# Designing a minibinder against an ArpU family transcriptional regulator

The target, an ArpU family transcriptional regulator from Paenibacillus antarcticus: MGAMEQLELFPKATESDIELAIQFLIEYPEMMAALKAMDRIGELSPSQKLLYASYKDKVETINIAVSSIIDEEVKDIIQHRYFKVSRRKYTVMRFQGKMSESTIDRRIEKGLITITNTLKVAGII

The starting design, a 65-residue minibinder: MTPEEKEKILDAALNAQKEAIKKAKSDEEKQKVRQAASRFAEVAYVSDGEPVIKAYEEFLKIIFS

Folding the sequences together gives this model.
Amino acid sequence: MGAMEQLELFPKATESDIELAIQFLIEYPEMMAALKAMDRIGELSPSQKLLYASYKDKVETINIAVSSIIDEEVKDIIQHRYFKVSRRKYTVMRFQGKMSESTIDRRIEKGLITITNTLKVAGII
Amino acid sequence: MTPEEKEKILDAALNAQKEAIKKAKSDEEKQKVRQAASRFAEVAYVSDGEPVIKAYEEFLKIIFS
């Protein structure tokens, strides 16, 4: 394909944007654990204060992005998939009594698009 | 219960579901197995420790009955 035909008036939501959002979601539980550990220390070093502020900003932005999901079922599936379990197959097992596996996948995708858009607006991706 | 211990039980339930579905003789039986697995997974989501183990044992009773 030698065409220059990807010139579009508006940038597409890219797969790379979604991949970045997924990475933030995967890291969220570890960032939460680190914030809790630093809260227990009390007085932080200068480097710990910088790390704390960075993690706090990311965690708060992720919380906003997840809360922006209007469909409660999509939100529940996303929270399970990324914050409660490590693998898609565990989320499929949990929700397969109510909906098909393909529906679960579509709802994960819908939630990821909403989260990605919010994270882009917030400027952290 | 550690997250790793819970994941081992989740994997055991998935394996048991896979075997039960292979033996099922109708779509109705397969859906019964999936619904039982989903009920177990719900308990595993909101609980740790003994309630999860109890729910897993109840799941096995259903699929081996």
């Amino acid at each position: 394909m030698g065409a220059m035909e990807q010139l579009e008036l508006f940038p597409k939501a890219t797969e790379s944007d979604i991949e970045l959002a997924i990475q933030f979601l995967i890291e969220y539980p570890e960032m939460m654990a680190a914030l809790k550990a630093m809260d227990r220390i009390g007085e932080l070093s200068p480097s710990q204060k910088l790390l704390y502020a960075s993690y706090k900003d990311k965690v708060e932005t992720i919380n906003i992005a997840v809360s922006s999901i209007i469909d409660e079922e999509v939100k529940d599936i996303i929270q399970h998939r990324y914050f409660k379990v490590s693998r898609r197959k565990y989320t499929v097992m949990r929700f397969q009594g109510k909906m098909s596996e393909s529906t679960i996948d579509r709802r994960i995708e819908k939630g990821l698009i909403t989260i990605t858009n919010t994270l882009k607006v917030a400027g952290i991706i | 219960m550690t997250p790793e211990e819970k994941e081992k039980i989740l994997d055991a339930a998935l394996n048991a579901q896979k075997e039960a579905i292979k033996k099922a003789k109708s779509d109705e039986e397969k859906q019964k197995v999936r619904q039982a697995a989903s009920r177990f997974a719900e308990v595993a989501y909101v609980s740790d420790g003994e309630p999860v183990i109890k729910a897993y044992e109840e799941f096995l009773k259903i699929i081996f009955s």

The site is a helical patch where target Y90 and M93 offer greasy surface, flanked by H80, K84, K89, R94 and Q96. The binder meets it with helices 1 and 2. All structures and outcomes here are computed, and none is measured. Each design mutates the binder and is compared with the reference, the best design so far.

## Helix 2 and the edges of the site

Problem: Binder R34 rests against target Q96, with a backbone hydrogen bond. Should R34Y go into affinity maturation?

Solution: It is optional; predicted binding seems unaffected. Y34 still touches Q96, and binder Q31 gains a hydrogen bond while Q17 loses one, perhaps an even trade. The reference stays.

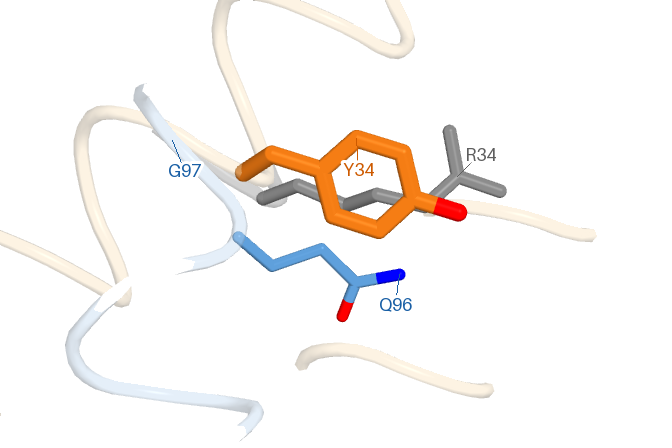
R34Y beside target Q96 and G97, with the old side chain gray, the new one orange and target residues blue. Here and below, any dashes link polar atoms that lie close in one sampled model; a bond that most other predictions lack is treated as absent in the text.

Problem: Binder E7 hydrogen-bonds to target S86 and touches Y90; binder Y45 lies against H80, K84 and R94. Does E7D with Y45L undermine the reference?

Solution: Yes, predicted binding weakens, and no reliable pose emerges. Both side chains shrink and may fall short of their partners, but neither can be blamed alone.

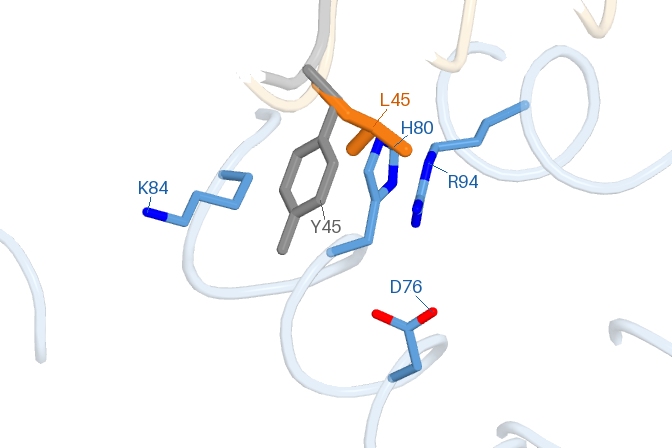
Y45L, laid onto the reference pose, near target H80, K84 and R94.

Problem: Binder S38 hydrogen-bonds to the backbone of target R94, and binder A41 nestles against M93 and R94. Would S38E with A41Y hurt the grip?

Solution: Yes, the predicted grip is far weaker, and the binder's placement is uncertain. Either larger side chain could crowd this close approach.

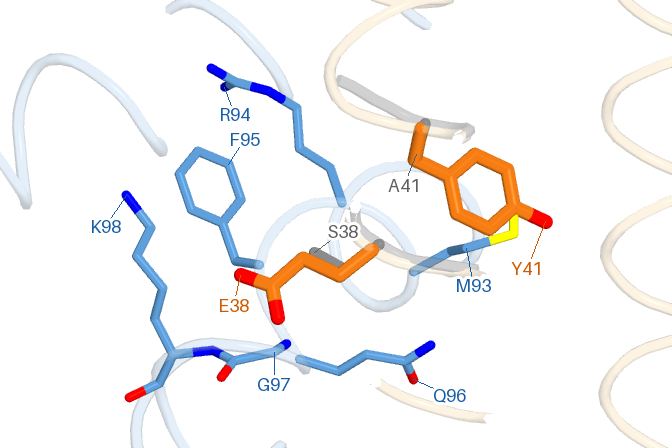
S38E and A41Y, laid onto the reference pose, near target M93 and R94.

Problem: Binder Y45 leans on target H80, K84 and R94. How does Y45W fare?

Solution: About equally, by prediction. Tryptophan touches the same residues, so its larger ring seems to add nothing, and Y45 stays.

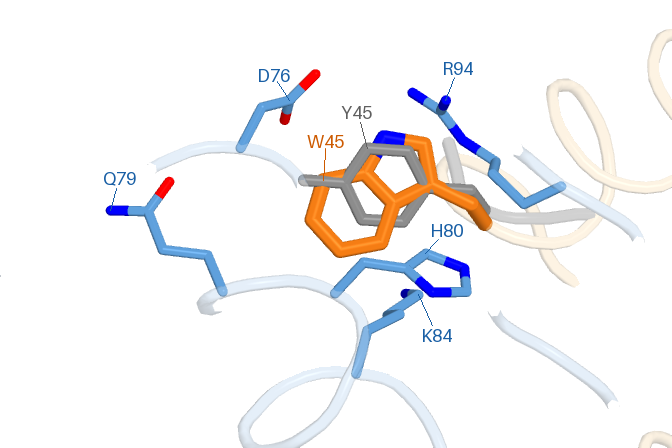
Y45W beside target H80, K84 and R94.

Problem: Binder A41 sits against target M93 and R94. Should A41V go into affinity maturation?

Solution: No; it seems to undermine predicted binding badly, leaving no trustworthy pose. Even valine's two extra carbons are probably too much here.

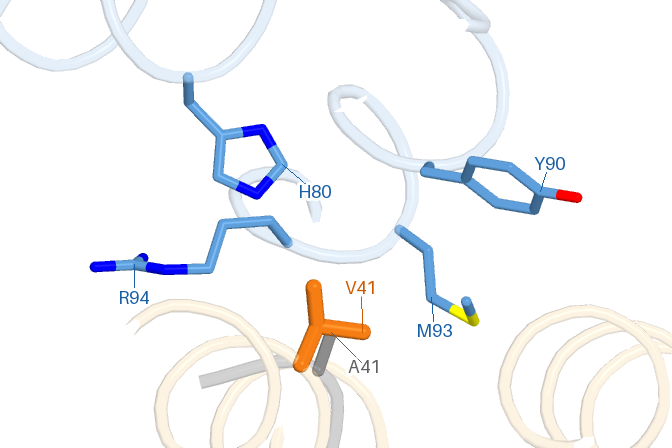
A41V among target Y90, M93 and R94.

Problem: Binder Y45 contacts target H80, K84 and R94. Does Y45D undermine the reference?

Solution: No, it is predicted to build on it and becomes the new reference. The pose shifts: D45 touches V85 and Y90 and hydrogen-bonds to S86, while binder E7 trades S86 and Y90 for salt bridges with R87 and K89. A small acid plausibly suits this polar, positively charged area better than a ring.

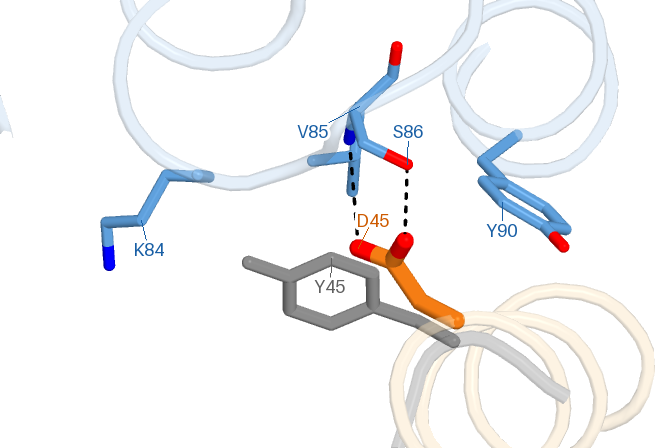
Y45D near target K84, V85, S86 and Y90, with the old binder laid onto the new pose.

## Around target M93

Problem: Binder Q17 hydrogen-bonds to target M93 and Q96, and binder A41 now contacts Y90 and M93. Would Q17P with A41G hurt the grip?

Solution: Yes, it is expected to weaken binding. The pose moves, P17 makes no lasting contact and G41 only grazes R94. Both residues also tend to destabilize helices, so either could be responsible.

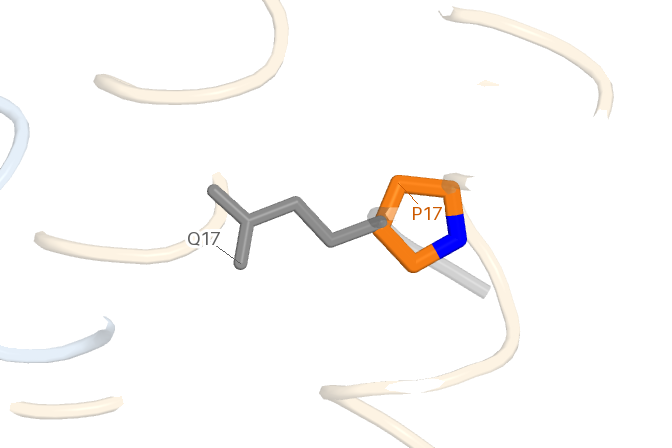
Q17P, with the old binder laid onto the new pose and no target residue close enough to draw.

Problem: Binder A13 just brushes target M93. How does A13K fare?

Solution: Far worse in prediction, with no dependable pose. A long, charged side chain probably fits poorly beside the greasy methionine.

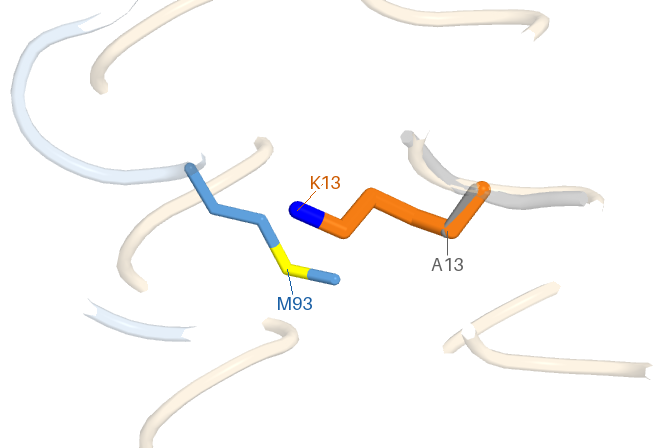
A13K, laid onto the reference pose, near target M93.

Problem: Binder L10 and A41 both lie against target Y90 and M93. Should L10K with A41G go into affinity maturation?

Solution: No; the pair seems to undermine predicted binding. In a shifted pose, K10 keeps only Y90 and G41 hardly reaches R94. Losing cover over M93 may be the cost, though the mutations are not separated.

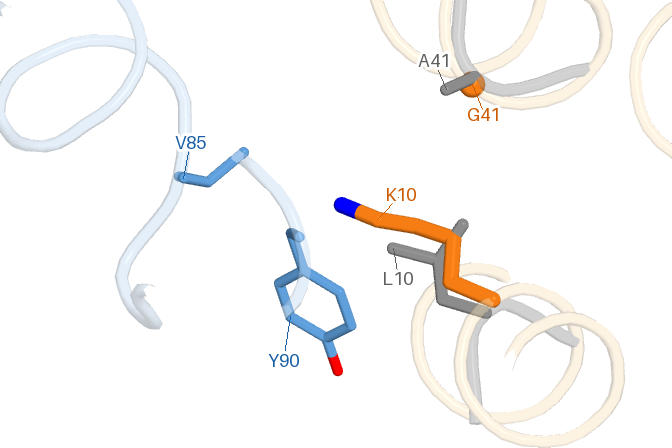
L10K and A41G near target V85 and Y90, with the old binder laid onto the new pose.

## The Q96 and H80 flanks

Problem: With D45 in place, binder R34 lies along target F95, Q96, G97 and K98. Does R34Y undermine this reference?

Solution: No, it is predicted to build on it and is carried forward. Y34 touches only Q96, and the pose shifts again. Binder E7 gives up its salt bridges and returns to S86 and Y90, D11 regains a hydrogen bond to Y90, and D45 now meets H80 and R94. The mutation was neutral earlier, so its value seems to depend on D45.

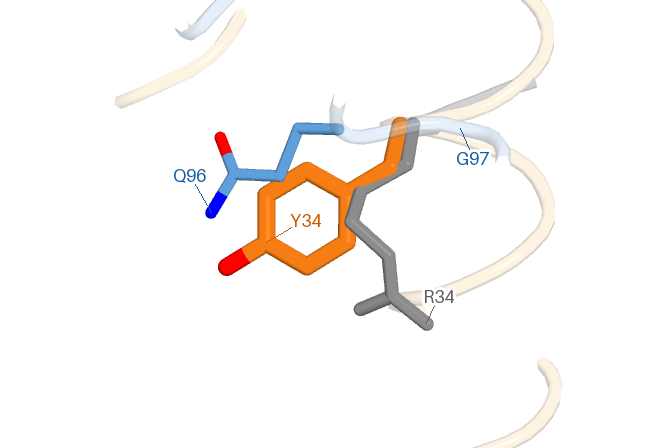
R34Y beside target Q96 and G97, with the old binder laid onto the new pose.

Problem: Binder V33 has no regular target contact, while binder D45 hydrogen-bonds to target H80 and forms a salt bridge with R94. Would V33I with D45F hurt the grip?

Solution: Yes, predicted binding is far weaker. I33 also stays off the target, F45 rests on H80 and K84 without the polar bonds, and binder A13 loses M93. This design alone cannot divide the blame.

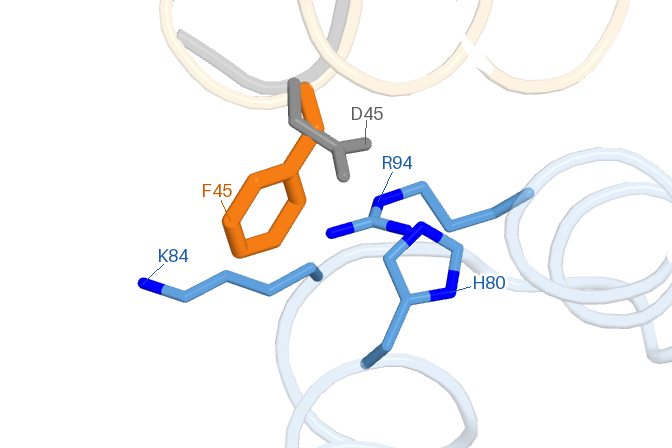
D45F, in the design with V33I, beside target H80, K84 and R94.

Problem: Binder D45 bonds to target H80 and R94. How does D45F alone fare?

Solution: It is predicted to fare worse. F45 touches H80, V85 and Y90, which apparently cannot replace the hydrogen bond and salt bridge. The steeper fall with V33I suggests an added cost that the contacts do not explain.

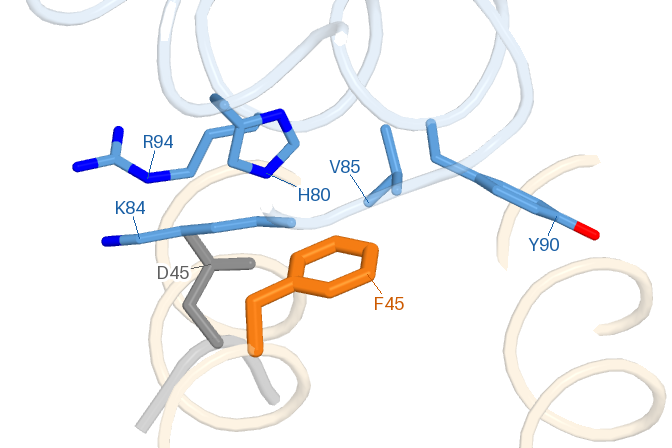
D45F among target H80, V85, Y90 and R94.

## Around target Y90 and R94

Problem: Binder E7 hydrogen-bonds to target S86 and touches Y90; binder F59, in helix 3, makes no sustained contact. Should E7F with F59Y go into affinity maturation?

Solution: Yes; it seems to boost predicted binding and becomes the reference. F7 lies against Y90 without the S86 bond, and Y59 stays off the target. Contact between the rings may help, but neither mutation is tested alone.

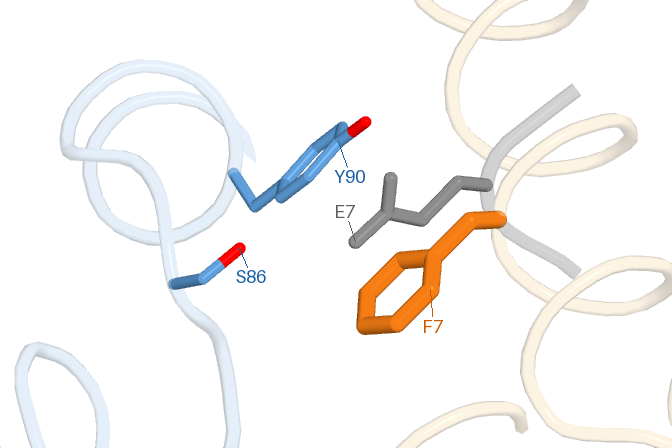
E7F beside target S86 and Y90.

Problem: Binder L14 fits against target K89, Y90 and M93. Does L14K undermine the reference?

Solution: Yes, according to the prediction. K14 keeps K89 and M93 but loses Y90. It probably covers the greasy patch less well, and it brings a like charge near K89.

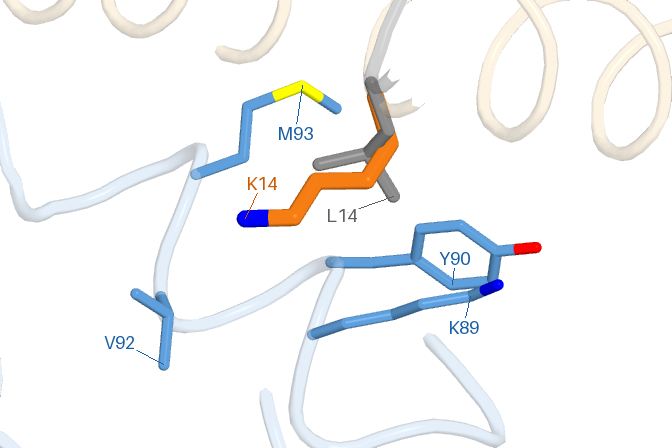
L14K among target K89, Y90 and M93.

Problem: Binder F7 touches target Y90, and binder S38 hydrogen-bonds to the R94 backbone. Would F7Y with S38D hurt the grip?

Solution: Yes, the modelled grip weakens greatly. Y7 adds a hydrogen bond to the S86 backbone and D38 forms salt bridges with R94 and K98, so the new contacts do not explain the fall. Losing serine's backbone bond may matter, but that change is not isolated.

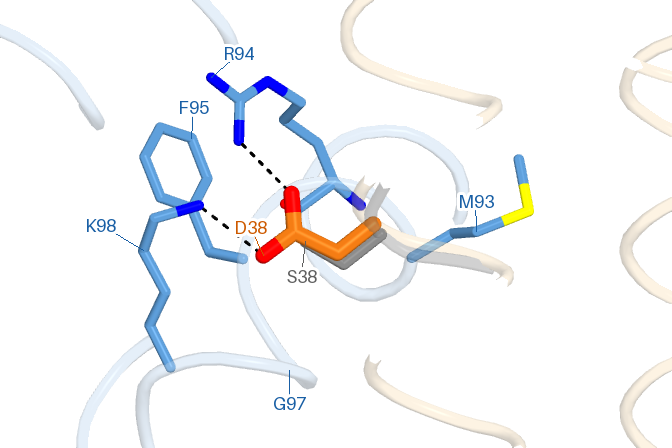
S38D near target R94 and K98.

Problem: Binder L10 contacts target Y90, and binder L14 contacts K89, Y90 and M93. How does L10Y with L14T fare?

Solution: Worse, as computed. Both keep their partners, and Y10 adds V85. The smaller, polar threonine may cover the patch poorly, or the tyrosine may be too bulky.

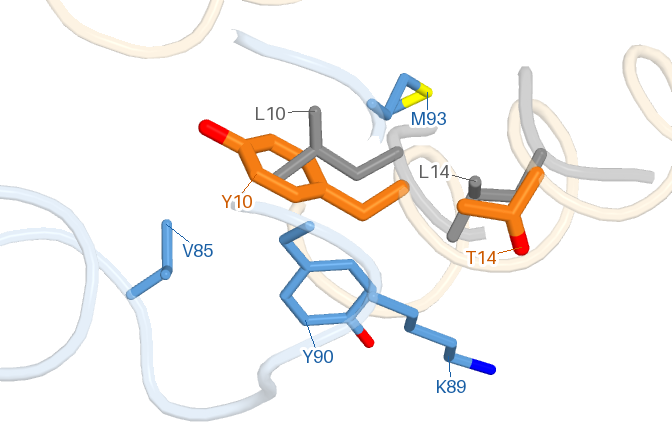
L10Y and L14T near target V85, K89, Y90 and M93.

Problem: Binder A41 tucks against target M93 and R94. Should A41R go into affinity maturation?

Solution: No; it seems to undermine predicted binding severely. R41 reaches Y90 as well, but binder L10 loses Y90 and D11 loses its bonds to K89 and Y90. As with valine, extra bulk probably disrupts a tight fit.

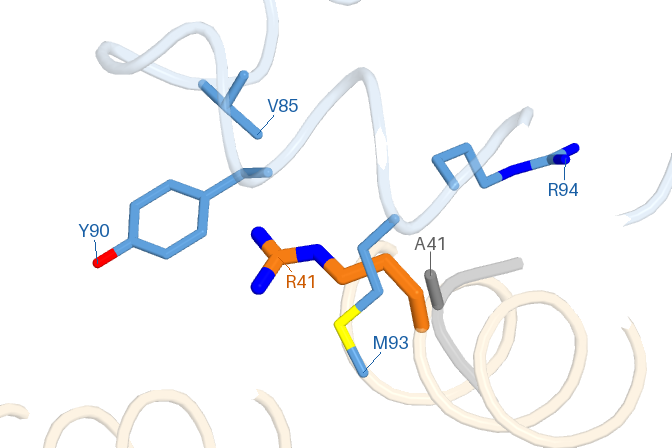
A41R among target Y90, M93 and R94.

## The whole interface

The best design carries E7F, R34Y, Y45D and F59Y. It is predicted to bind far better than the start, with a confidently modelled interface.

Its sequence: MTPEEKFKILDAALNAQKEAIKKAKSDEEKQKVYQAASRFAEVADVSDGEPVIKAYEEYLKIIFS

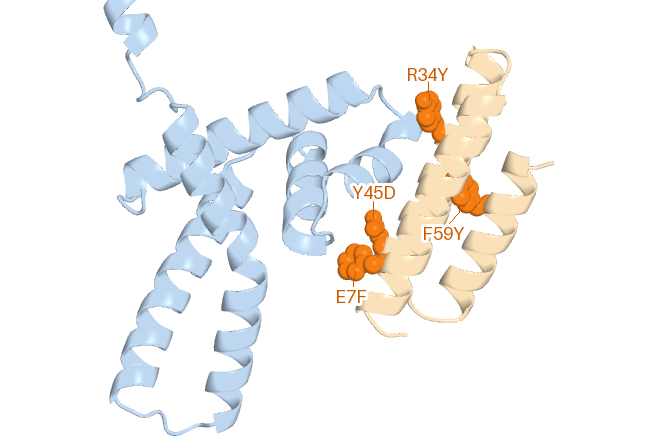
The final complex, with the target pale blue, the binder pale orange and the side chains that differ from the start as orange spheres.

The predictions favor a nonpolar center over target Y90 and M93, formed by binder F7, L10, L14 and small alanines at 13, 37 and 41. Around it, they favor acids facing the target's basic residues: D11 at K89, and D45 at H80 and R94. Binder S38 holds the R94 backbone, and Y34 against Q96 helps once D45 is present. The support for F7 is shared with Y59.

They disfavor larger side chains at 41, lysine at 13 or 14, and a ring in place of D45. Designs with glycine at 41, proline at 17, an acid at 38 or a replacement for L10 also lose, though always alongside another mutation.